Shaping a nanobody against NusG

A histidine at the end of a helix marks this site on the transcription antitermination factor NusG from Maribacter. All structures and outcomes here come from computer prediction, and real binding may differ.

Target: MQESNVPLTNLPKWFVLVVKTKREKQVAEILERHGFEIYCPVKKEIRQWSDRKKVIEVPVFQNYLFVRLKESDRDTVFITSHIKKYLYWLGKVAIVRDVEIAVIKEWMTNDNICNIKSSHLQKGKVITIEKGAFKDKEATIHEVRKNELKLVLNGLGIVLLAKIRDVA

Starting nanobody, numbered sequentially like the target: DVQLVESGGGLVQAGGSLGLSCAASGTISSIYIMGWYRQAPGKQREMVATSSSSGRISYADSAKGRFTISRDNAKNTVYLQMNSLKPEDTAVYYCNYLQASRYSDSQDYWGQGTQVTVSS

This is the structural model for those sequences.
Amino acid sequence: MQESNVPLTNLPKWFVLVVKTKREKQVAEILERHGFEIYCPVKKEIRQWSDRKKVIEVPVFQNYLFVRLKESDRDTVFITSHIKKYLYWLGKVAIVRDVEIAVIKEWMTNDNICNIKSSHLQKGKVITIEKGAFKDKEATIHEVRKNELKLVLNGLGIVLLAKIRDVA
Amino acid sequence: DVQLVESGGGLVQAGGSLGLSCAASGTISSIYIMGWYRQAPGKQREMVATSSSSGRISYADSAKGRFTISRDNAKNTVYLQMNSLKPEDTAVYYCNYLQASRYSDSQDYWGQGTQVTVSS
């Protein structure tokens, strides 16, 4: 059978796990070892050590992991005490769309995209939501300024900001 | 506590098939993950396939298309059908039972392991 008829309401979704600080990568590894589909985006940072610099990988989203599950599978993630709960936003469980995860993955692997950082939306101060030049059918990507990108993660109240390298 | 009984290993020629089974008994929670892991000499134990109590199935890349995990909920038993076996599949295969808990670390239970040897 080349196609399947899976009802849309029963499709896996990306949920957000709240995990213990500085355990994001460890928890991601544990979950992956047990067959979960996990995403923990990391970025490289340069840290100063006594007589040299060291490159380390830190999570883009502190304390969060993305896990792709059906609603009925949500309870199976609690296999370590470092996993505290699912994130809720505005009274609902936080959900990230597949296209939003795909955009984040593209940004993390694209050499022309740099300075990626996250920030929380502030209550009562939604500054600007603009449609940008980089559209897809199901994600909201805005070009805030020349060579600047903004991805609004509506399901969890977070914005990613990134820059496109200037080619001069 | 949980006891695991594995069966089905053995010697088989490349291209052949083997079926493994693992029955869990004892204090079985309603939320758990059972699966098959394998360890070749000198290598770390790796996941092969898992099945959760809610029906989620996952495979390692090396197993996709050749291995099938299935579950009999009434018997708390998982099965691994291994087809198109290659010498690289030679390992000790372990059954794992992992209870999910919202309030404490889960405890892994492991079978004693069964040898699968694939000759060229």

Problem: What's the verdict on S52T, in CDR2?

Solution: Favourable: predicted binding improves. Serine only grazes target D73 and T76, whereas threonine rests against T76, probably because its extra methyl fills a small gap. The mutation is kept.

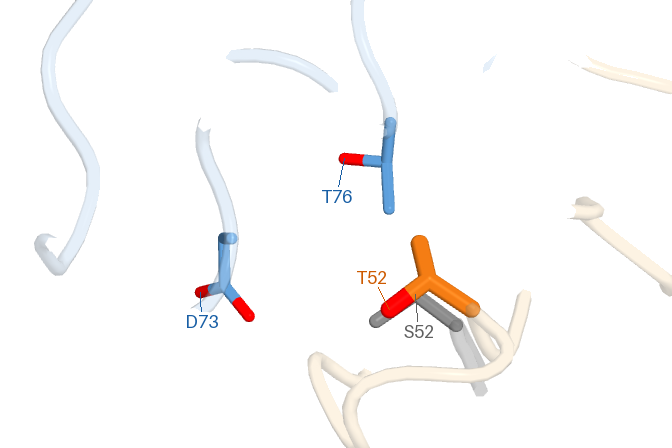
S52T beside target D73 and T76, with the old side chain gray, the new one orange and target residues blue. Here and below, any dashes link polar atoms that lie close in one sampled model; only those that persist from model to model count as bonds in the text.

Problem: Is I31V with I33V, both in CDR1, predicted to improve on the best design so far?

Solution: No, it is a large step backward. Binder I31 lies against target D75 and T76, and I33 against target F36. With valines, the model cannot place the nanobody reliably. The shorter side chains may fall short, though neither can be blamed alone.

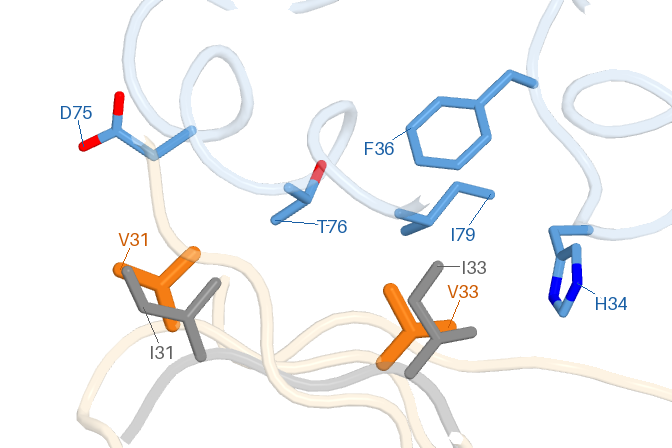
I31V and I33V near target F36, D75 and T76.

Problem: Does L98F, in CDR3, beat the best design so far?

Solution: No, it is predicted to bind far more weakly. Leucine nestles against target H34 and I79, while the phenylalanine variant finds no dependable binding position. A rigid ring may be too bulky here.

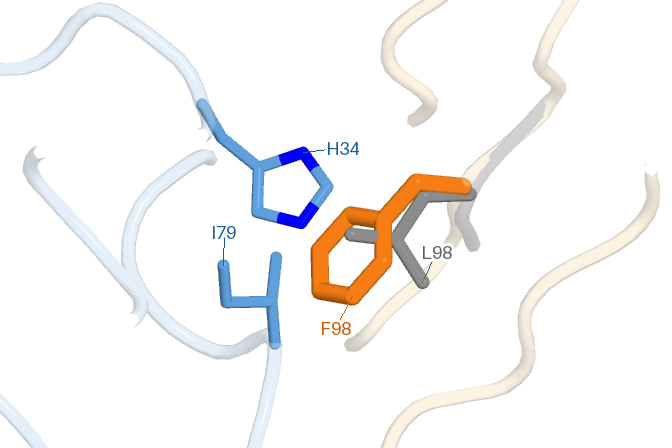
L98F laid onto the earlier pose, near target H34 and I79.

Problem: If we swap in N96Q, at the base of CDR3, does the binder hold on any differently?

Solution: Yes, its predicted hold weakens. Asparagine only brushes target H34, and the longer glutamine hydrogen-bonds to it. That apparent gain leaves the setback unexplained.

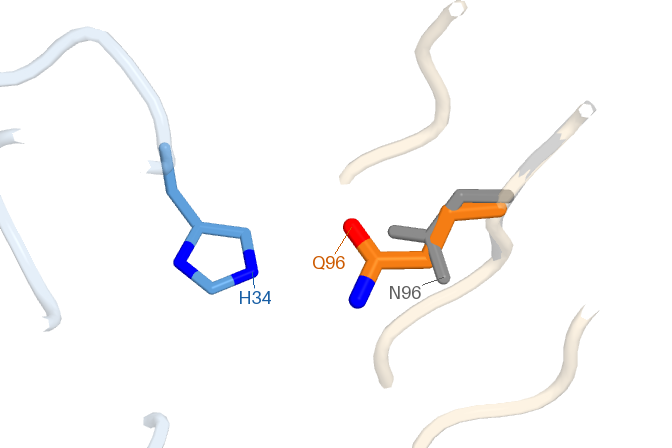
N96Q beside target H34.

Problem: How does R56F, in CDR2, alter recognition of the target?

Solution: Predicted recognition worsens. Arginine hydrogen-bonds to the target's G35 backbone and leans on D73. Phenylalanine lies against target K70 and D73 but cannot make that bond, and binder T50 loses its bond to the target's H34 backbone. New contacts from binder I33 and T52 apparently fail to compensate.

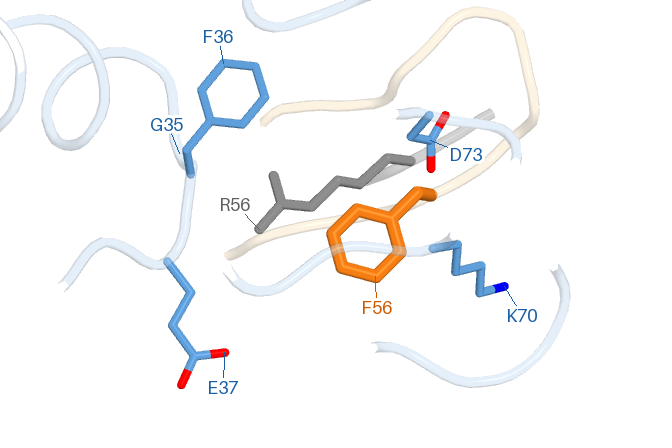
R56F near target G35, K70 and D73.

Problem: What's the verdict on S54R, R56Y and S58F together in CDR2?

Solution: Very unfavourable, with much weaker predicted binding. Binder S54 hydrogen-bonds to target D73, and R56 and S58 to the target's G35 backbone. The variant has no trustworthy modelled position, perhaps because the combined bulk disrupts this close polar fit.

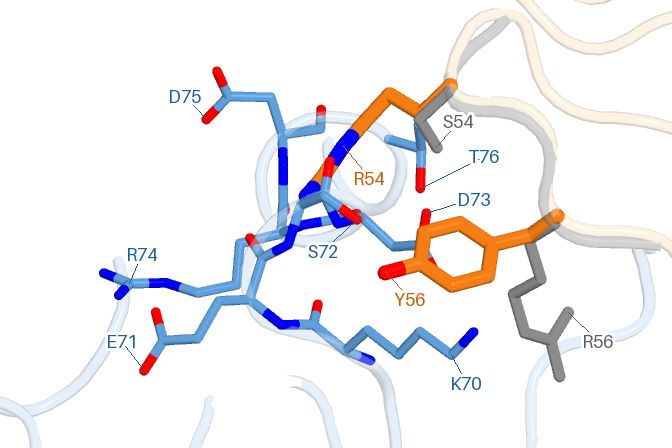
S54R and R56Y laid onto the earlier pose, near target S72 and D73.

Problem: Is Y32N in CDR1, with R56G in CDR2, predicted to improve on the best design so far?

Solution: Yes, an improvement, and both are kept. Binder position 32 makes no lasting target contact either way. Glycine gives up arginine's bond to target G35, but its backbone bonds to target D73. Binder T52 also gains a hydrogen bond to D73, S54 to the target's S72 backbone, and the S106 backbone to that of target I79. Glycine may let the loop settle closer, although Y32N could contribute indirectly.

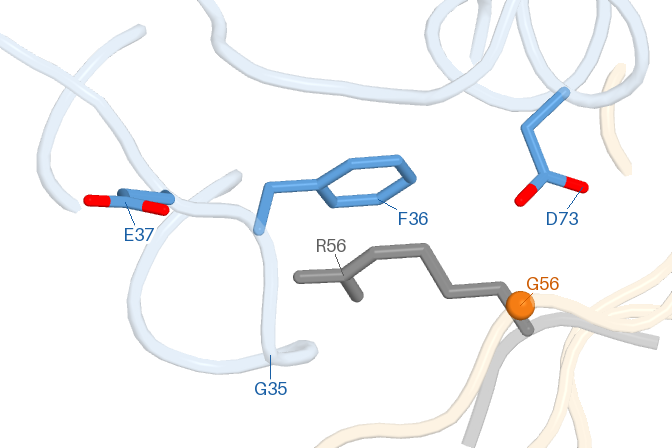
R56G near target G35 and D73.

Problem: Does S58N in CDR2, with S106P in CDR3, bind better than the best design so far?

Solution: No, predicted binding is far weaker. Asparagine preserves serine's contacts with target G35. Proline touches target I79 and T80 but, lacking a backbone NH, loses the bond to I79. Hydrogen bonds from binder D105 to target S81 and from binder D108 to target H34 also vanish, suggesting a disturbed CDR3.

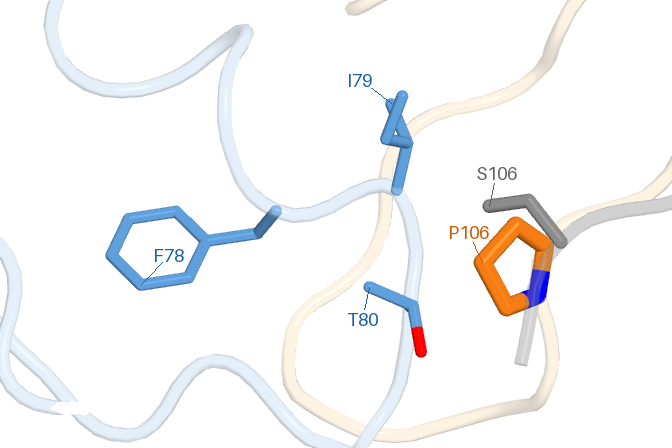
S106P near target I79 and T80.

Problem: If we swap in I57T in CDR2, plus S104G and S106P in CDR3, does the hold change?

Solution: Yes, the model expects a looser hold. Binder positions 57 and 104 make no consistent target contact before or after. Proline again trades the backbone bond to target I79 for contact with T80. Binder D105 releases target S81, and binder G56 loses its bond to target D73, which may add to the cost.

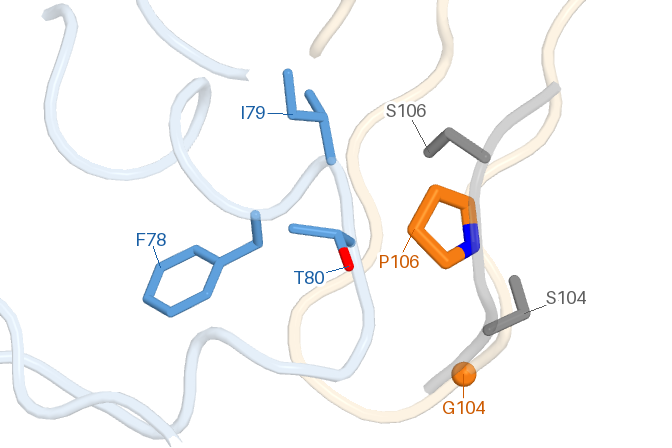
S104G and S106P near target F78, I79 and T80.

Problem: How do T50S and G56R in CDR2, with L98Y in CDR3, alter recognition?

Solution: Predicted recognition worsens sharply. Binder T50 skims target H34 and G35, G56 bonds to target D73, and L98 sits against target H34 and I79. The variant cannot be placed with confidence. A ring at 98 is again suspect, but this round cannot separate the mutations.

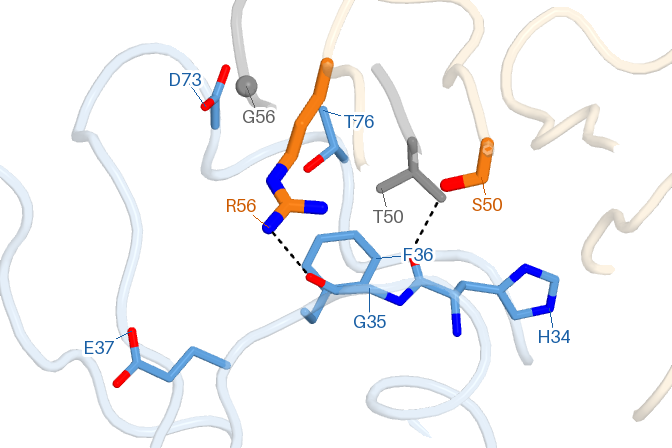
T50S and G56R near target H34, G35 and D73.

Problem: What's the verdict on S106P alone?

Solution: Very unfavourable, with much weaker predicted binding. Proline reaches target T80, and framework Y37 bonds to target H34. However, hydrogen bonds from binder 106, D105 and G56 to target I79, S81 and D73, respectively, disappear. In this setting, the gains seem too small to repay those losses.

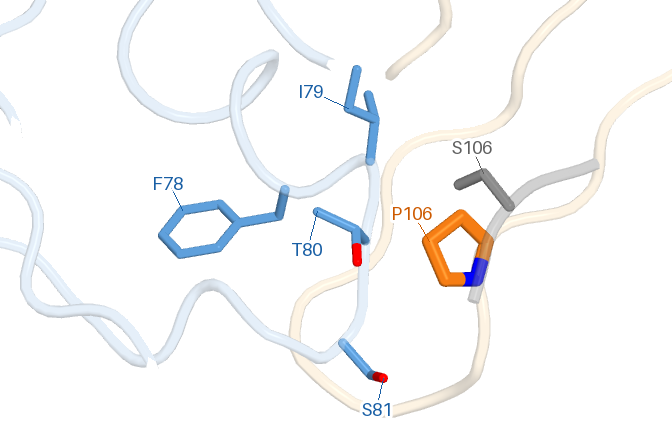
S106P near target I79, T80 and S81.

Problem: Are L98A, S106P and D108E, all in CDR3, predicted to improve on the best design so far?

Solution: Yes, an improvement, and all are kept. Alanine only grazes target H34 and I79, while binder T50 and I33 now press against them, respectively. Glutamate keeps aspartate's hydrogen bond to target H34 and, being longer, forms a salt bridge with target R33. Proline still touches target I79 and T80 and still loses the bonds to I79 and S81. Since it hurts alone, its partners probably offset or accommodate it, though their shares are unknown.

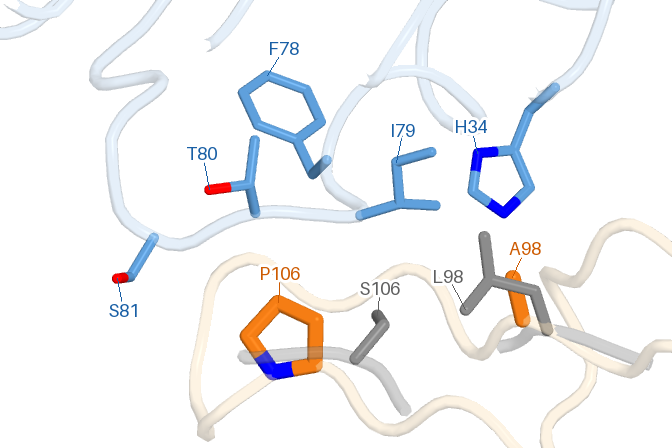
L98A and S106P near target H34, I79 and T80.

Problem: Does T50I, in CDR2, outdo the best design so far?

Solution: No, it is a large predicted step backward. Threonine touches target H34 and hydrogen-bonds to its backbone. With isoleucine the nanobody shifts, putting this side chain against target D98 and A102 and parting binder I33 from target I79. Losing the hydroxyl plausibly removes an anchor.

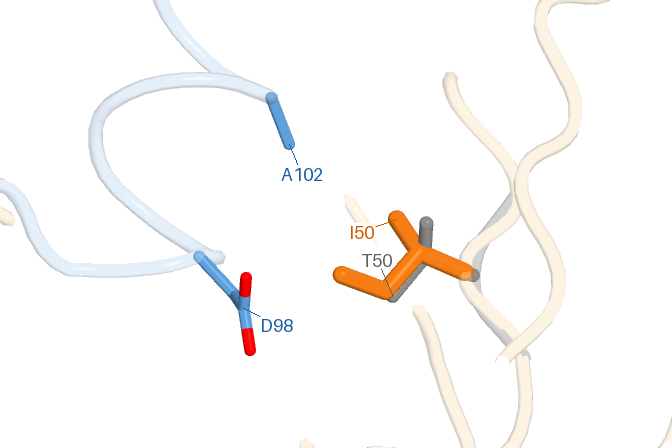
T50I near target D98 and A102, with the old binder laid onto the new pose.

Problem: If we swap in T52F, G56V and S58P across CDR2, does the hold change?

Solution: Yes, the predicted hold is far weaker. Phenylalanine abandons target D73 and T76 for F36, valine hardly reaches D73, and proline touches target G35 without bonding to it. Binder S54 also loses its bond to target S72. Nonpolar contact seems a poor substitute for these hydrogen bonds.

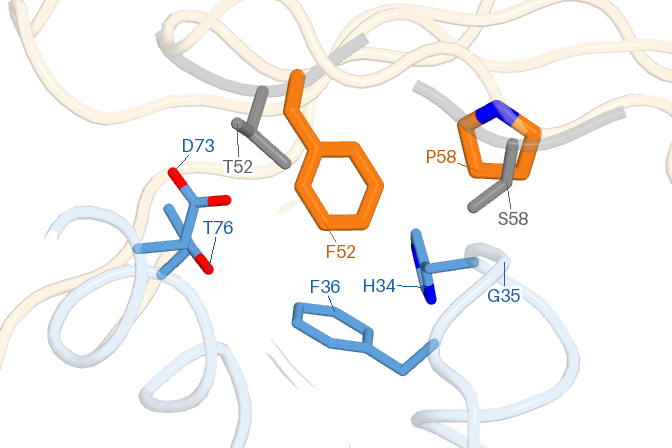
T52F and S58P near target G35, F36, D73 and T76.

Problem: How do I31L in CDR1, T50S in CDR2 and A100I in CDR3 alter recognition?

Solution: Predicted recognition worsens greatly. Leucine keeps target D75 but loses T76. Serine retains the bond to the target's H34 backbone without threonine's snug contact. Isoleucine adds target F78 to alanine's contact with T76, while binder S54 releases target S72. Side-chain shape probably matters, but no single culprit emerges.

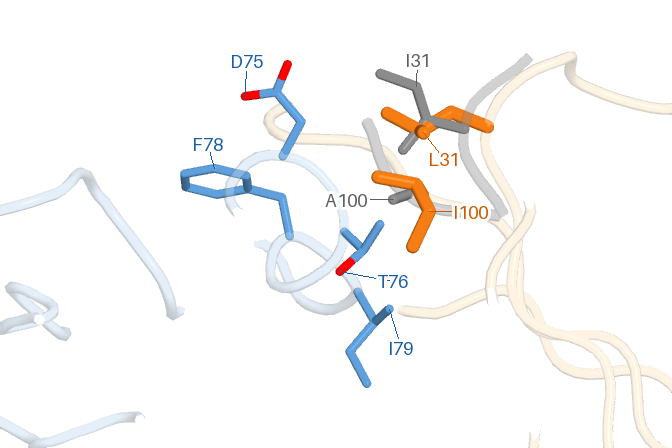
I31L and A100I near target D75, T76 and F78.

Problem: What's the verdict on I31Y in CDR1, with A100F and P106Y in CDR3?

Solution: Very unfavourable, with much weaker predicted binding. The original residues fit against target D75, T76, I79 and T80. With the aromatic replacements, no reliable complex emerges, possibly through crowding.

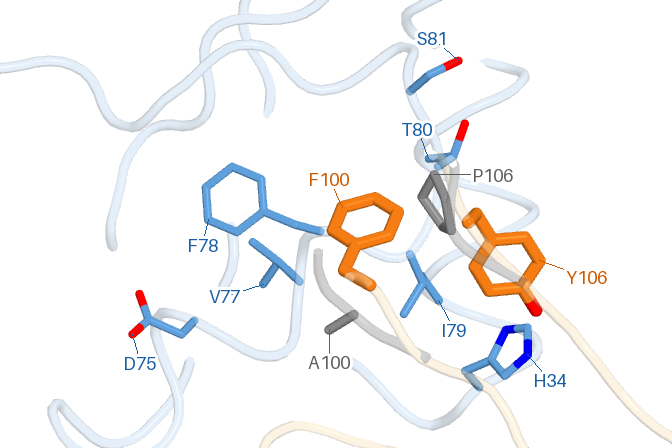
A100F and P106Y laid onto the earlier pose, near target F78, I79 and T80.

The best design overall carries Y32N, S52T, R56G, L98A, S106P and D108E. Its interface is confidently modelled, and it is predicted to bind far better than the start.

Final nanobody: DVQLVESGGGLVQAGGSLGLSCAASGTISSINIMGWYRQAPGKQREMVATSTSSGGISYADSAKGRFTISRDNAKNTVYLQMNSLKPEDTAVYYCNYAQASRYSDPQEYWGQGTQVTVSS

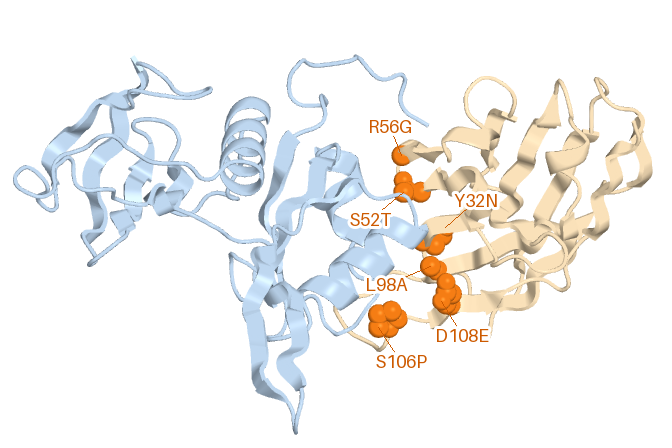
The final complex, with the target pale blue, the binder pale orange and changed side chains as orange spheres.

For this target, the predictions favor a compact CDR2 rich in hydrogen bonds: binder T50 and S58 meet the backbone of target H34 and G35, while binder T52, S54 and G56 gather around target S72 and D73. Isoleucines at binder 31 and 33 cover target D75, T76, F36 and I79. In CDR3, small A100 rests on target T76, binder S101 and R102 engage target F78, and acidic E108 reaches target R33 and H34, with framework Y37 bonding to the R33 backbone.

The predictions favor proline at binder 106 only in the company of A98 and E108. They argue against rings at binder 56 or 98, losing the hydroxyl at 50, shortening both CDR1 isoleucines, and loading the loops with several bulky side chains at once.